Side-chain replacements in an antibody Fv modelled against a Bacteroidota response regulator domain

A methionine near the start of a helix, surrounded by hydrophobic antibody side chains, was the most distinctive residue of the site. The target was a response regulatory domain-containing protein from Bacteroidota. All structures and outcomes below came from a prediction model, not from measurement, and real binding may differ.

Target sequence: MVILIAEDDPMILMTLETFFIKEGYQVITANNGREAIQKIEEYLPDIIITDVMMPFYSGLEIIAKIKNGVNKKIAVVVLSAMGQESAVKEAFELGADDYLTKPFSLVELSLRVKRLVKVKARNTLYQLDEKL

Starting Fv: VH: QVQLVQSGAEVKKPGSSVKVSCKASGGTFIFSLRHWVRQAPGQGLEWMGIIAPFSGKGYYNQRFKGRVTITADESTSTAYMELSSLRSEDTAVYYCARSDIESYYFFLLEVWGQGTLVTVSS VL: DIVMTQTPLSLSVTPGQPASISCRSSQSLDDSNGSNYVHWYLQKPGQSPQLLIYESHKTGSGVPDRFSGSGSGTDFTLKISRVEAEDVGVYYCMQSFDGILTFGQGTKLEIK

Heavy- and light-chain residues carry the prefixes H: and L:, target residues carry none, and numbering is sequential along each chain. Each variant was compared with its parent, the best design up to that point.

In the starting model, the methionine, M11, lay against H:W47, H:I50, H:Y59 and H:F107. Further along the helix, H:I50 and H:A52 met M14, H:I101 covered T15, T18 and F19, and H:F31 and H:F54 reached I21. H:Y105 lay against I12, P103, F104 and L106, and the light chain also touched P103.

The variant H:Y59E/H:Y104R replaced one tyrosine resting on P10 and M11 and another that grazed L106. It was predicted to be neutral and was not kept. The glutamate and arginine made much the same contacts as the tyrosines, which may explain the tolerance.

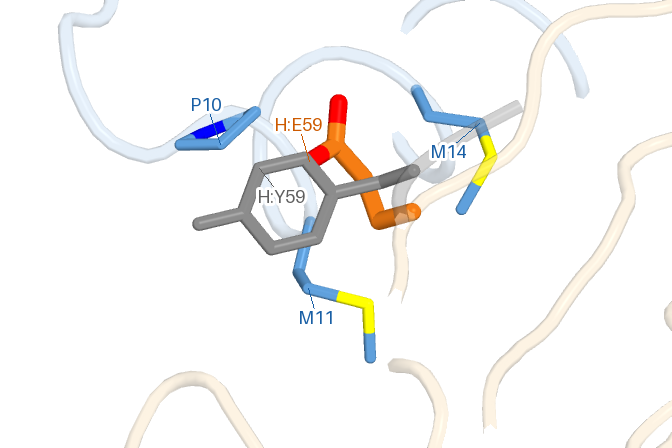
H:Y59E near P10, M11 and M14, with the old side chain in gray, the new one in orange and target residues in blue. Here and below, any dashes link polar atoms that lie close in one sampled model; the description keeps to bonds found in a majority of the models.

L:D30T altered a CDR-L1 aspartate that had no consistent contact with the target. The replacement was predicted to impair binding, and the complex could not be modelled reliably. The contacts offered no explanation.

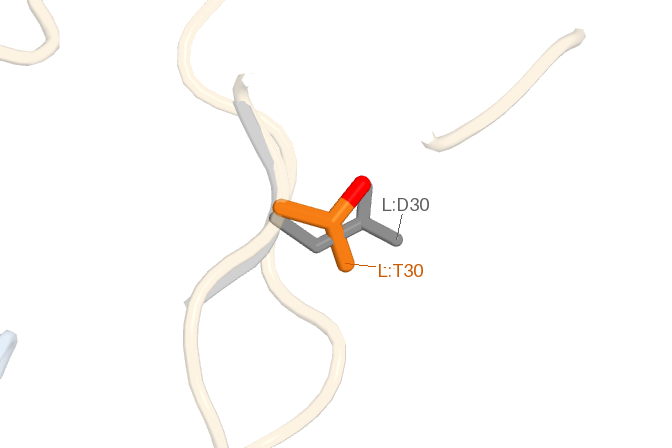
L:D30T, with the variant superimposed on the parent's pose.

H:K57F removed a CDR-H2 lysine that formed a salt bridge with E17 and a hydrogen bond to T29. It was predicted to be deleterious. No dependable binding pose emerged, plausibly because a phenylalanine side chain can supply neither polar interaction.

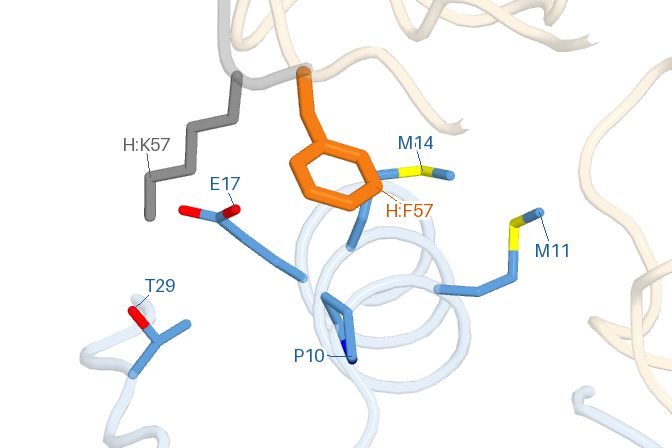
H:K57F with P10, M11, M14, E17 and T29.

In CDR-H1, H:F31H exchanged the phenylalanine lying against I21 and K22. Binding was predicted to be severely impaired, and the placement of the Fv became uncertain. The smaller, more polar histidine was probably a poor partner for I21 and the aliphatic stem of K22.

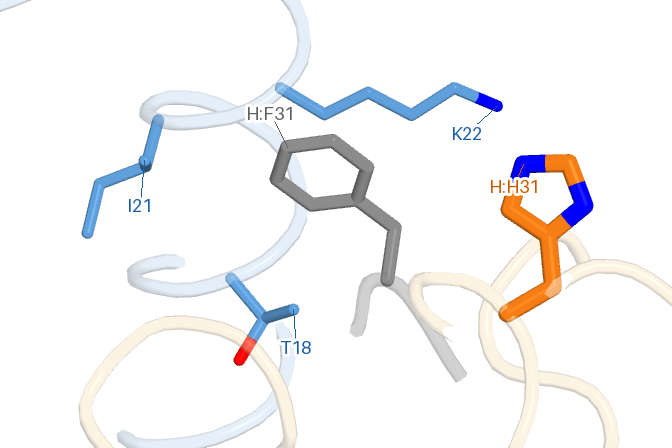
H:F31H beside T18, I21 and K22.

H:K57R substituted arginine for the lysine that engaged E17 and T29. This was predicted to improve binding, and the variant became the parent. Arginine preserved both polar interactions and also lay against M14. Together with the phenylalanine result, this suggested that added packing helped here provided the charge and hydrogen bonding survived.

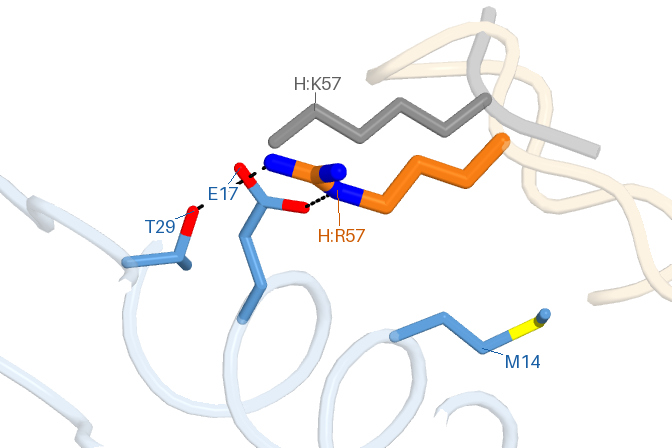
H:K57R with M14, E17 and T29.

H:L33F/H:Y105R changed a CDR-H1 leucine that only brushed T15 and a CDR-H3 tyrosine that, in this parent, no longer held a stable contact. The pair was predicted to be beneficial and was carried forward. H:F33 spread over M14, T15 and T18, whereas H:R105 just reached I12. Elsewhere, H:Y104 gained contact with K102, while H:R57 lost M14 and L:F97 lost P103. Broader coverage of the helix by the new ring was a plausible cause, but neither replacement was tested alone.

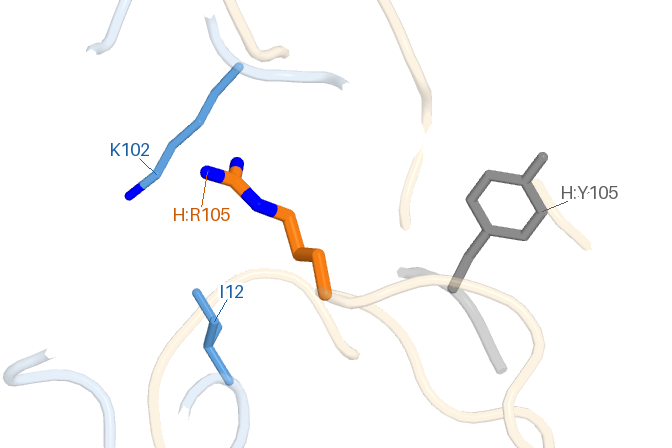
H:Y105R near I12 and K102, with the previous binder superimposed on the new pose.

H:Y59L placed leucine where the CDR-H2 tyrosine covered P10 and M11. The prediction was for impaired binding. Leucine still touched both residues and H:R57 regained M14, but H:I50 lost its contact with M11. Since glutamate had been tolerated here in an earlier double variant, disturbed packing around M11 seemed a likelier cause than a strict need for a ring.

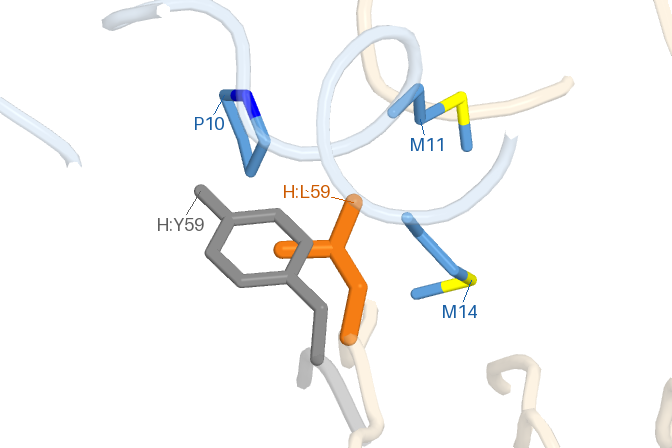
H:Y59L beside P10, M11 and M14.

H:S55Y/H:F107Y introduced tyrosines in place of a CDR-H2 serine at the edge of E17 and the CDR-H3 phenylalanine against M11. The combination was predicted to be strongly deleterious and gave no reliable complex. Crowding near E17 or a hydroxyl forced into the nonpolar surroundings of M11 could have been responsible, but the two could not be separated.

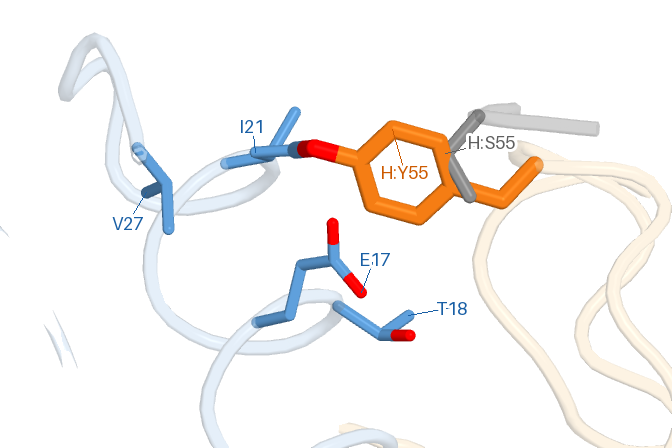
H:S55Y with E17, T18, I21 and V27.

H:F54V shortened a CDR-H2 side chain that leaned on I21. It was predicted to improve binding greatly, and this variant became the parent. Despite its smaller size, valine contacted T18 as well as I21. A compact, branched side chain probably sat closer to these residues, one helical turn apart, than the ring could.

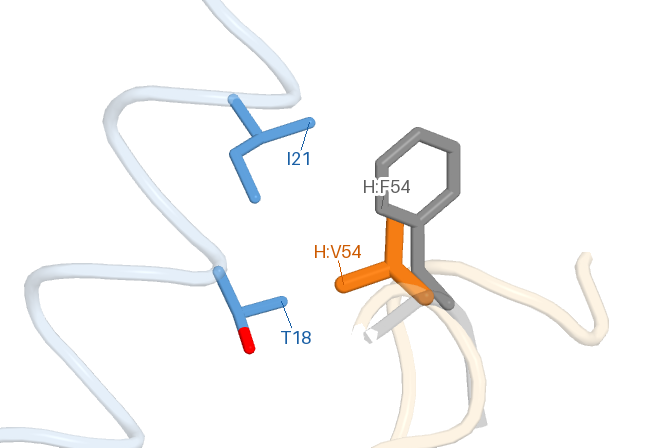
H:F54V against T18 and I21.

H:F107L changed only the phenylalanine that CDR-H3 presented to M11. It was predicted to be deleterious. Leucine retained the contact, so the reason was not evident, although a flat aromatic face often suits a methionine sulfur better than an aliphatic group does.

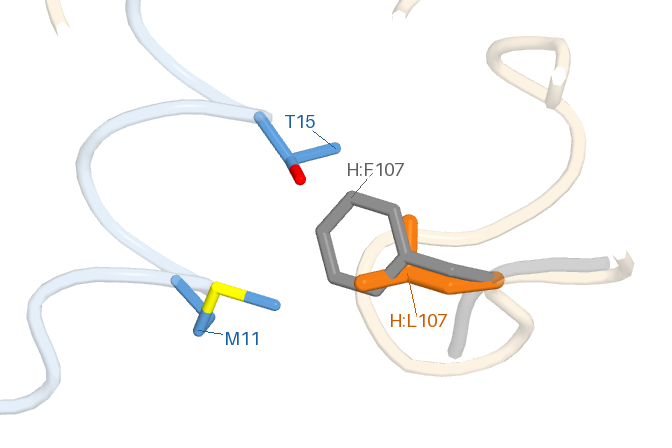
H:F107L near M11 and T15.

H:F106A truncated the neighbouring phenylalanine, which made no persistent contact with the target. Predicted binding was essentially unchanged, and the parent was retained. Alanine likewise stayed out of the interface. H:R105 acquired a salt bridge with D9 and contacts with M11 and I12, while H:Y104 lost L106, suggesting a loop rearrangement without net benefit.

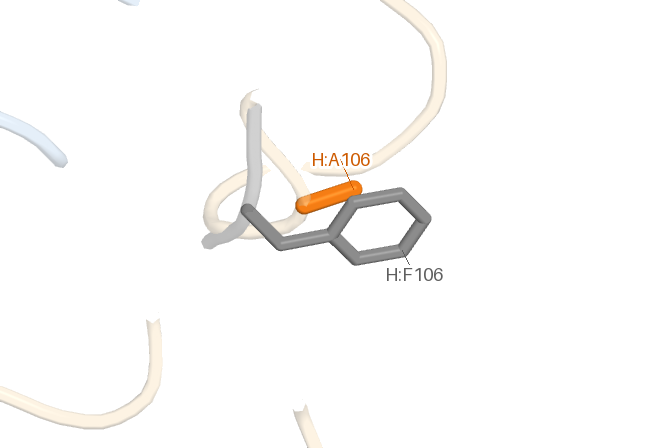
H:F106A in close-up.

In CDR-L3, L:G99L added a side chain where glycine lightly touched M11. This was predicted to impair binding. The leucine reached P10 and M11, but H:W47 and H:Y59 both lost M11, and H:Y104 traded L106 for T15. The added bulk appeared to displace existing partners of the methionine.

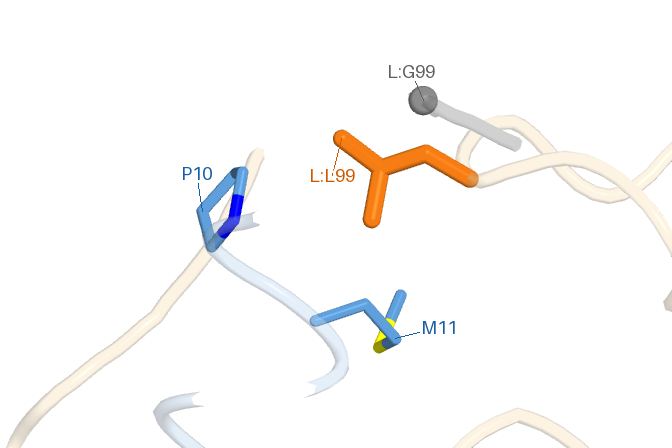
L:G99L beside P10 and M11.

H:R34Y/H:A52S replaced a CDR-H1 arginine lacking any regular target contact and the CDR-H2 alanine against M14. The pair was predicted to be neutral and was not adopted. The tyrosine also lacked a stable contact, the serine kept M14 and hydrogen-bonded to T18, and H:S55 settled against E17. The new hydrogen bond may merely have repaid the cost of burying a hydroxyl.

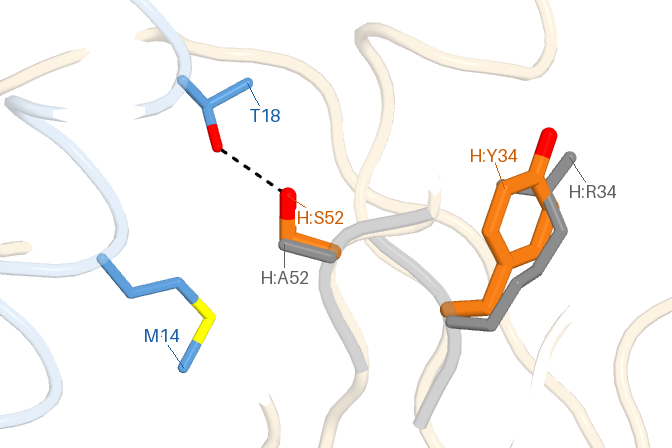
H:R34Y/H:A52S with M14 and T18.

H:V54Y put tyrosine in place of the valine contacting T18 and I21. It was predicted to be highly deleterious. Like the original phenylalanine, tyrosine touched I21 but not T18, supporting the inference that a large ring fitted this position poorly.

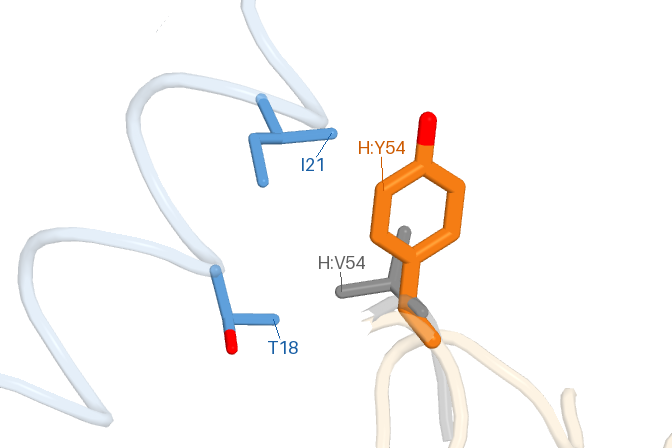
H:V54Y near T18 and I21.

The best design overall carried H:L33F/H:F54V/H:K57R/H:Y105R. It was predicted to bind far better than the starting Fv, and its interface was modelled with confidence.

Final Fv: VH: QVQLVQSGAEVKKPGSSVKVSCKASGGTFIFSFRHWVRQAPGQGLEWMGIIAPVSGRGYYNQRFKGRVTITADESTSTAYMELSSLRSEDTAVYYCARSDIESYRFFLLEVWGQGTLVTVSS VL: DIVMTQTPLSLSVTPGQPASISCRSSQSLDDSNGSNYVHWYLQKPGQSPQLLIYESHKTGSGVPDRFSGSGSGTDFTLKISRVEAEDVGVYYCMQSFDGILTFGQGTKLEIK

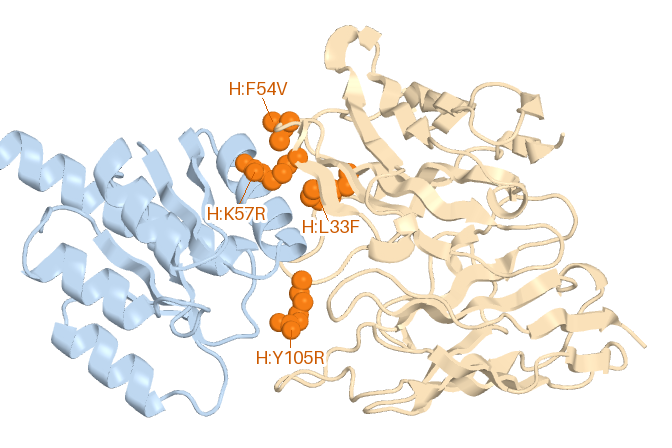
The final complex, with the target in pale blue, the binder in pale orange and side chains differing from the start as orange spheres.

The predictions favored a mainly hydrophobic heavy-chain surface along the helix from P10 to K22. H:W47, H:I50, H:Y59 and H:F107 enclosed M11, with the aromatic residues preferred over leucine at H:59 and H:107. The far end favored phenylalanine at H:31 and a compact valine at H:54, while E17 and T29 were best served by a cationic hydrogen-bond donor at H:57, preferably arginine. H:F33, introduced together with H:R105, covered the middle of the helix alongside H:A52 and H:I101. H:Y104 spanned I12, the K102–F104 loop and L106, with L:D31 and L:N33 also against P103. The predictions argued against large rings at H:54, histidine at H:31, an uncharged ring at H:57, bulk at L:99, threonine at L:30 and paired tyrosines at H:55 and H:107.